# Designing a minibinder against a Micromonospora heavy-metal-binding protein

The target, a heavy-metal-binding protein from Micromonospora or possibly one domain of it: MADRTVVHSGIVCSHPQPSVAEAYQDIMNAALHNGFHAVVGLRFVGNKHVFRSAATAGHYIQAYGTGIVWQQ

The starting design, an 89-residue minibinder: SSEEEIFDGLMIVGPRDPKDMEEHVRFLIRLIASIAGDEELEEILREQIDSIVEAYEDEGESERRAMRRMARMMRTLQRKLEEIERRNQ

Predicted complex (target, then binder):
């Protein structure tokens, strides 16, 4: 990871999703839409065990982190 | 109450060099291993990215070839993530 100058940062998050894969895809799309180059501090939160539960009715997962824009 | 998992690594939204690609691949490996609950799988995947990185950093493989190999691995990992979660449902 070369040293890069951050010129903008902001919170980016996904909508609630039924799975980790869908939350990952959703936050990737949100980061792209907002013009971020990367997301740091990525976290997944859910109302059950995030990585050991199958998606079921009433289960949701949401991703969030800090979007970063680098000087190019 | 909720549960939270933090990933050490960089989710790249447009990788520009091999270091960014490596970081994102390692991020996906951790994500996949966490969902699968499988430490042996994690080690296998780490050895694969380690081999790609060694070829580029230590054995003179070109940046273009390293980027192609990492991009291919990233696509494979993304498909595997989807597959593992589908099977868990």
């Amino acid at each position: 990871m070369a040293d890069r100058t951050v010129v903008h940062s902001g919170i980016v998050c996904s909508h609630p999703q039924p799975s980790v894969a869908e939350a990952y895809q959703d936050i990737m799309n949100a980061a792209l839409h907002n013009g971020f180059h990367a997301v740091v501090g990525l976290r997944f939160v859910g109302n059950k065990h995030v990585f050991r539960s199958a998606a079921t009715a009433g289960h949701y997962i949401q991703a969030y982190g800090t979007g970063i824009v680098w000087q190019q | 109450s909720s549960e939270e998992e933090i990933f050490d690594g960089l989710m790249i939204v447009g990788p520009r060099d091999p270091k960014d690609m490596e970081e994102h691949v390692r991020f996906l490996i951790r994500l996949i291993a966490s969902i699968a609950g499988d430490e042996e799988l994690e080690e296998i995947l780490r050895e694969q990215i380690d081999s790609i990185v060694e070829a580029y950093e230590d054995e003179g493989e070109s940046e273009r070839r390293a980027m192609r190999r990492m991009a291919r691995m990233m696509r494979t990992l993304q498909r595997k993530l989807e597959e593992i979660e589908r099977r868990n449902q």

The binder's first two strands and adjoining loops form backbone hydrogen bonds along the target's stretch from His37 to Gly46. Its first and third helices meet the target helix carrying Val20, Ala21 and Tyr24. All structures and effects described here come from computation, not from experiment.

Each design modifies the working design, meaning the best one so far. Replacements always refer to binder residues.

## 1. S1Y and M11F

Together, S1Y and M11F are predicted to destabilize the complex greatly. The binder's Ser1 only grazes the target, whereas Met11, in its second strand, nestles among the target's Tyr24, Ile27, Met28, Val39 and Leu42. A rigid ring may not fit where flexible methionine does, but the variant has no reliable modelled arrangement, and the two effects cannot be separated.

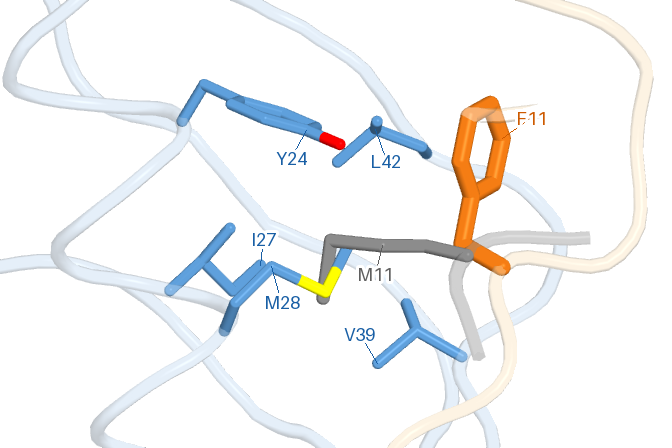
M11F beside target Tyr24, Ile27, Met28, Val39 and Leu42, with the old side chain gray, the new one orange and target residues blue. Here and below, any dashes link polar atoms that lie close in one sampled model; the description keeps to bonds found in a majority of the models.

## 2. M11S and E85Q

Combining M11S with E85Q is expected to hurt badly. Serine would leave most of Met11's hydrophobic site empty, while glutamine removes the charge from a third-helix residue that hydrogen-bonds to the target's Ser19. Either could matter, and the binder can no longer be placed with confidence.

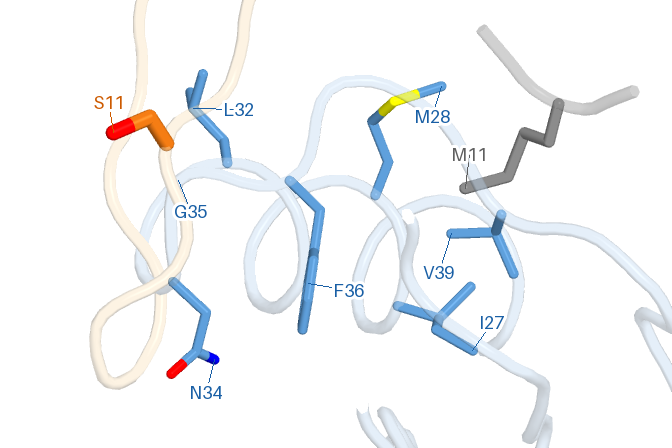
M11S with target residues including Ile27, Met28, Leu32 and Val39.

## 3. Q78D

On its own, Q78D is computed to be highly unfavorable. Gln78, in the binder's third helix, hydrogen-bonds to the target's Tyr24. Aspartate is shorter, charged and a poor helix former, any of which might explain why no dependable complex emerges.

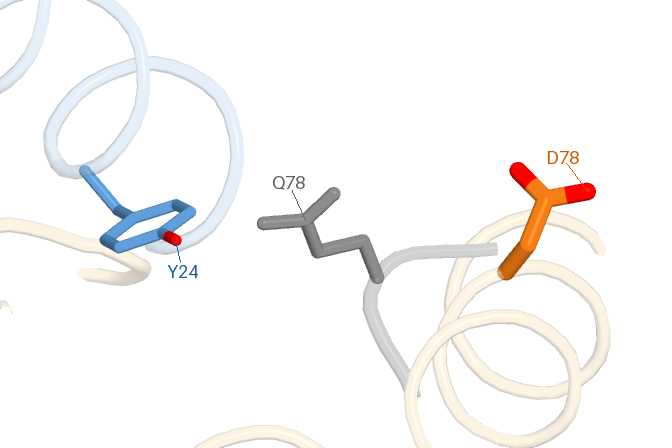
Q78D beside target Tyr24.

## 4. F7L and L31V

The pair F7L and L31V is expected to hurt severely. The binder's loop residue Phe7 rests against the target's Phe44 and Phe51, and its first-helix Leu31 against Val20, Tyr24 and Phe44. Shrinking both plausibly loosens one shared hydrophobic cluster, though the new contacts are too uncertain to read.

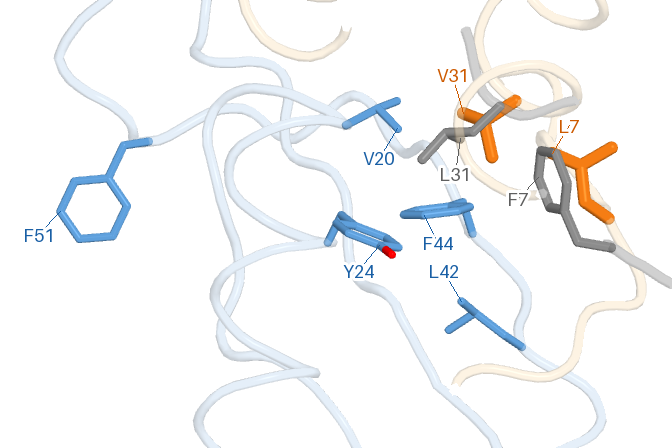
F7L and L31V with target Val20, Tyr24, Leu42, Phe44 and Phe51.

## 5. Q78Y

Q78Y is predicted to leave stability about the same, so the working design keeps glutamine. Tyrosine trades the hydrogen bond to the target's Tyr24 for packing against Ala21 and Tyr24. Elsewhere, the binder's Asp17 loses its salt bridge, Glu85 its hydrogen bond and Leu81 its contact with Tyr24. The bond from position 78 thus seems replaceable, suggesting that aspartate's problem goes beyond losing it.

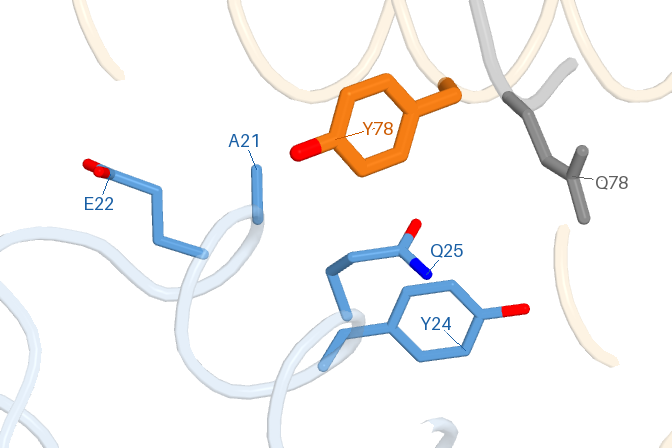
Q78Y near target Ala21, Glu22, Tyr24 and Gln25.

## 6. E3W and M11T

With E3W and M11T, the complex is predicted to be strongly destabilized and has no trustworthy geometry. Glu3, in the binder's first strand, lies against the target's Lys48 and His49. Tryptophan puts uncharged bulk beside that polar loop, while threonine probably falls short of Met11's hydrophobic partners. Neither can be singled out.

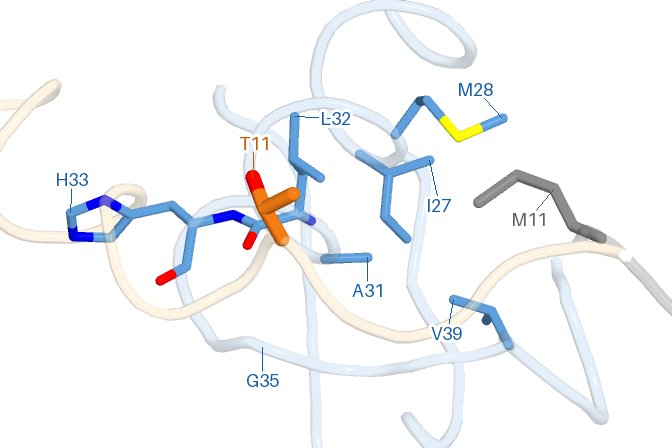
M11T with target residues including Ile27, Met28, Ala31 and Val39.

## 7. E3L and L31S

E3L with L31S is computed to be very unfavorable. The first replacement removes an acid near the target's Lys48, and the second puts a small polar group into the cluster around Val20 and Phe44. Both are plausible liabilities, but no credible arrangement remains to inspect.

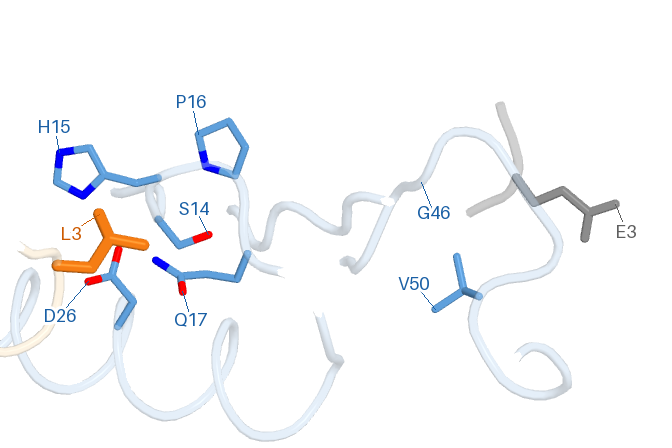
E3L with target residues including Gly46 and Val50.

## 8. R16K and N88R

A large destabilization is predicted for R16K plus N88R. The binder's loop residue Arg16 only brushes the target's Gln72, and its third-helix Asn88 only brushes Ala54. Such slight contacts do not explain why the binder's placement becomes uncertain.

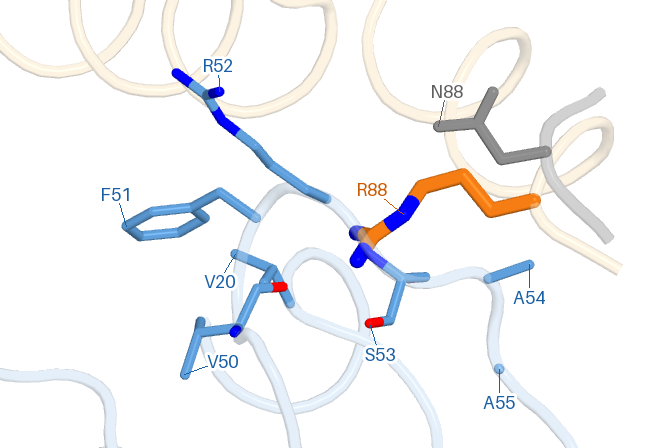
N88R near target Phe51, Arg52, Ser53, Ala54 and Ala55.

## 9. E3L

E3L alone is expected to hurt greatly, again leaving no reliable complex. Leucine could in principle keep Glu3's backbone hydrogen bond to the target's Gly46, so the likelier cause is losing a polar, negative side chain beside Lys48 and His49. This replacement could account for design 7 by itself, leaving the effect of L31S unknown.

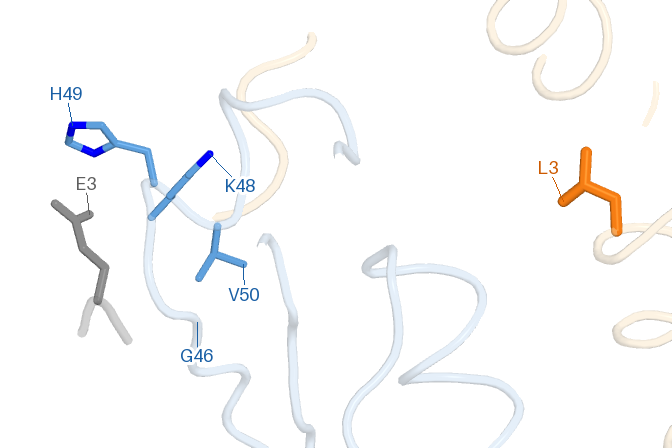
E3L beside target Gly46, Lys48, His49 and Val50.

## 10. I12P and M74L

I12P and M74L together are predicted to stabilize the complex, and this becomes the working design. In the binder's second strand, proline, like isoleucine, only skims the target's Met28, His37 and Ala38. Position 74, in the third helix, has no steady target contact before or after.

Elsewhere, the binder's His24 gains contact with the target's Met28, and its Ile35 with Phe51, while Met11, Leu31 and Leu81 each lose some packing. The benefit may come indirectly through the binder's shape, and cannot be assigned to either replacement.

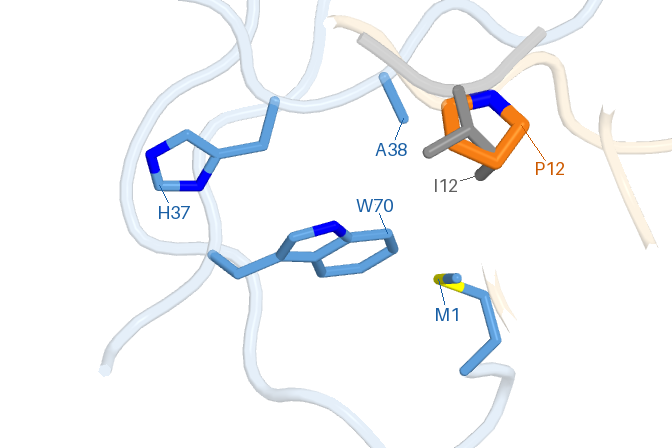
I12P near target Met1, His37, Ala38 and Trp70.

## 11. I6E

I6E is computed to be unfavorable and is dropped. Ile6, in the binder's first strand, lies against the target's Arg43. Glutamate touches Arg43 and Gly41 but forms no salt bridge. Meanwhile, the binder's Met11 loses packing with Tyr24 and Val39, and Asp20 its salt bridge to Arg4. Isoleucine's preference for strands may matter more here than a nearby opposite charge.

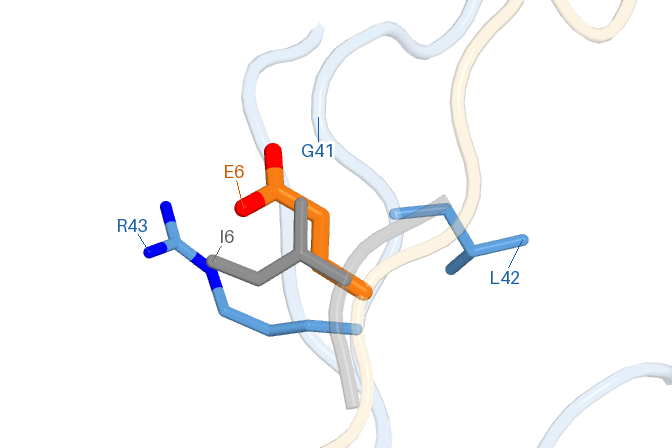
I6E beside target Gly41, Leu42 and Arg43.

## 12. E3D and E82V

E3D paired with E82V is expected to help, and both enter the working design. Aspartate keeps the backbone bond to the target's Gly46 and exchanges a hydrogen bond to the His49 backbone for a salt bridge with Lys48. Position 82, in the binder's third helix, stays in marginal contact with Ala21. The salt bridge is an appealing explanation and fits the result for leucine at position 3, but neither replacement is tested alone.

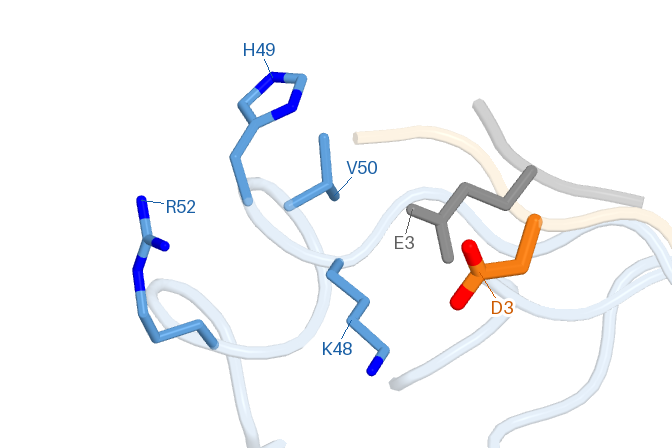
E3D near target Lys48, His49, Val50 and Arg52.

## 13. V82F

V82F is predicted to destabilize the complex, so valine stays. Where valine hardly reaches the target's Ala21, phenylalanine presses against Ala21 and Glu22. The added contact does not explain the setback, although a large nonpolar ring may suit this partly charged surface poorly.

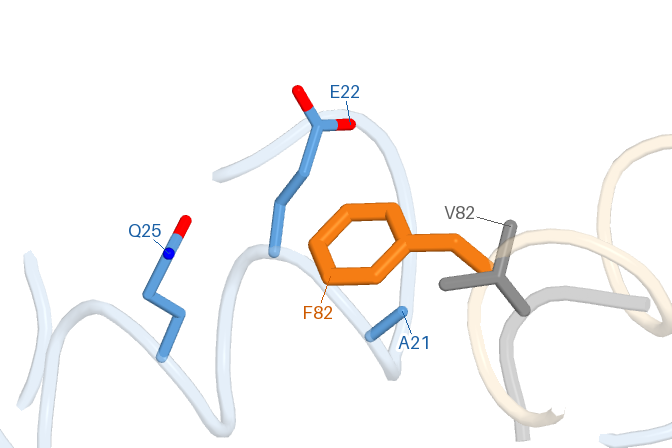
V82F beside target Ala21, Glu22 and Gln25.

## 14. P12V

The replacement P12V is expected to hurt, and proline is retained. Both residues touch the target only lightly, around His37 and Ala38. With valine, the binder's Gly14 even gains a backbone hydrogen bond to His37, so the contacts offer no clear reason. Proline's restriction of the backbone may be useful here, which would also fit design 10.

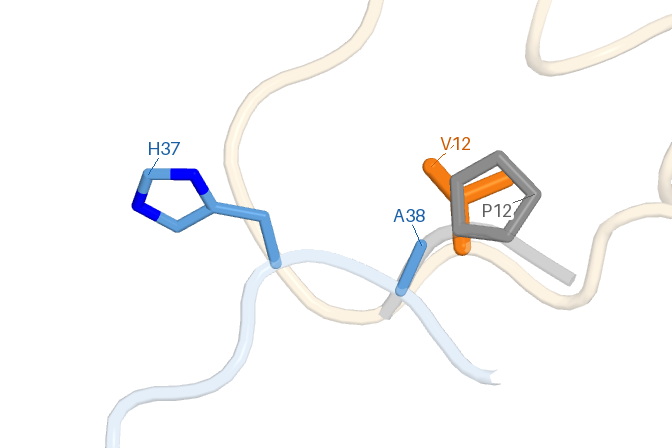
P12V beside target His37 and Ala38.

## 15. E5V

E5V is computed to be favorable and joins the working design. Valine preserves the first strand's backbone bond to the target's Phe44 and adds packing against Val50 and Phe51. The binder's Asp3 also settles against His49 and Val50, hydrogen-bonding to the Val50 backbone. A nonpolar, strand-favoring side chain probably suits this hydrophobic patch better than glutamate.

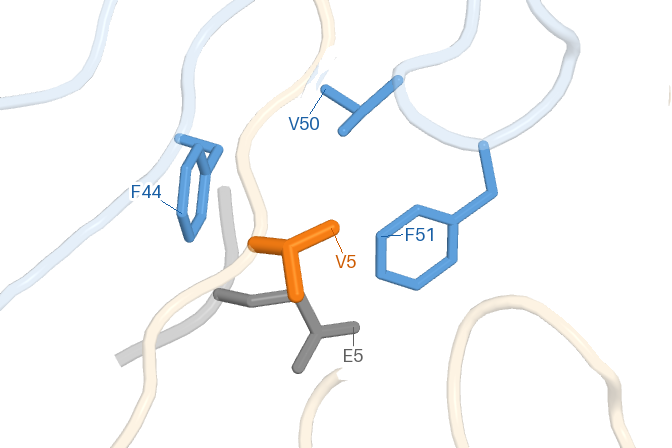
E5V with target Phe44, Val50 and Phe51.

## 16. M11F

Made alone in the current working design, M11F is predicted to destabilize the complex severely. Methionine fits among the target's Tyr24, Met28, Val39 and Leu42, while phenylalanine yields no convincing placement. Both are hydrophobic, so shape and flexibility probably make the difference. The same problem may underlie design 1.

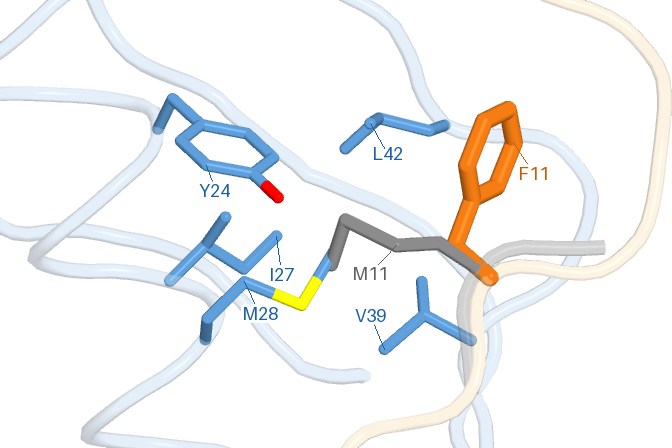
M11F with target Tyr24, Ile27, Met28, Val39 and Leu42.

## 17. L10V

L10V is expected to help and is carried forward. In the binder's second strand, valine gives up leucine's contact with the target's Ala38 but keeps Val40 and Trp70. The binder's Pro12 now reaches Trp70, and Asp17 hydrogen-bonds to the Ala2 backbone. The smaller, strand-favoring residue may let this region seat better, even though the binder's Arg16 approaches the like-charged Arg4 and its Glu4 loses a hydrogen bond to Tyr64.

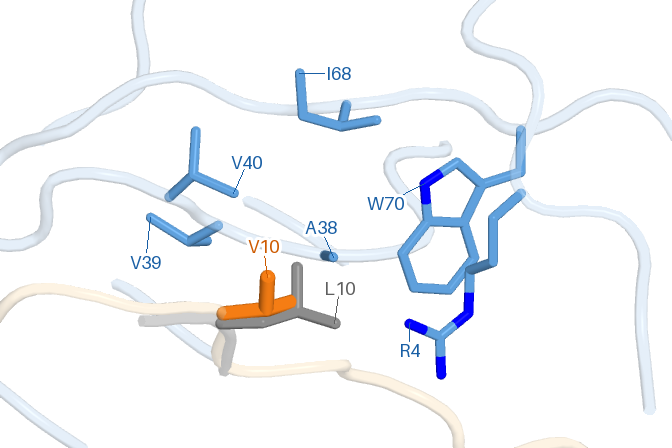
L10V with target residues including Ala38, Val40 and Trp70.

## What this target wants from a binder

Design 17 is the best overall, carrying E3D, E5V, L10V, I12P, M74L and E82V. It is predicted to form a far more favorable complex than the starting design, with a confidently modelled interface.

Its sequence: SSDEVIFDGVMPVGPRDPKDMEEHVRFLIRLIASIAGDEELEEILREQIDSIVEAYEDEGESERRAMRRMARMLRTLQRKLVEIERRNQ

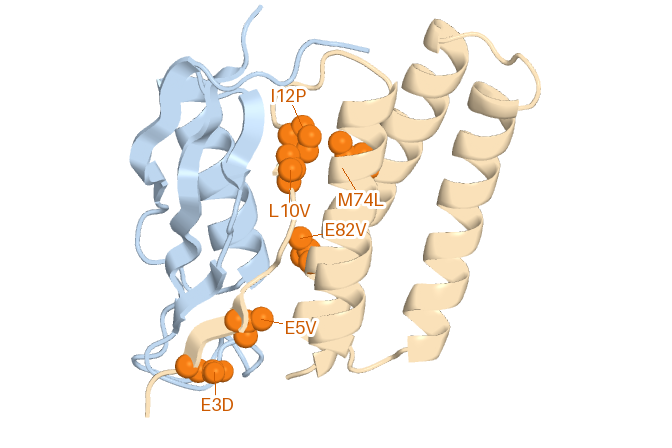
The whole final complex, with the target pale blue, the binder pale orange and side chains that differ from the start as orange spheres.

The predictions favor an interface built on backbone hydrogen bonds from binder positions 3, 5, 7, 11 and 13 to the target's Gly46, Phe44, Leu42, Val39 and His37. Along this stretch they favor branched nonpolar side chains at 5, 6 and 10, flexible methionine at 11 and proline at 12. Position 3 appears to prefer an acid, although the salt bridge from Asp3 to Lys48 does not persist in the final model.

The binder's Phe7 and Leu31 cover the target's Phe44 and Phe51, and seem worth keeping at full size, though they were only changed in combinations. Against the target's Tyr24, position 78 accepts glutamine or tyrosine.

The predictions argue against leucine at 3, glutamate at 6, phenylalanine at 11 or 82, valine at 12 and aspartate at 78. They favor side chains that suit the local shape and backbone over ones that merely add contact.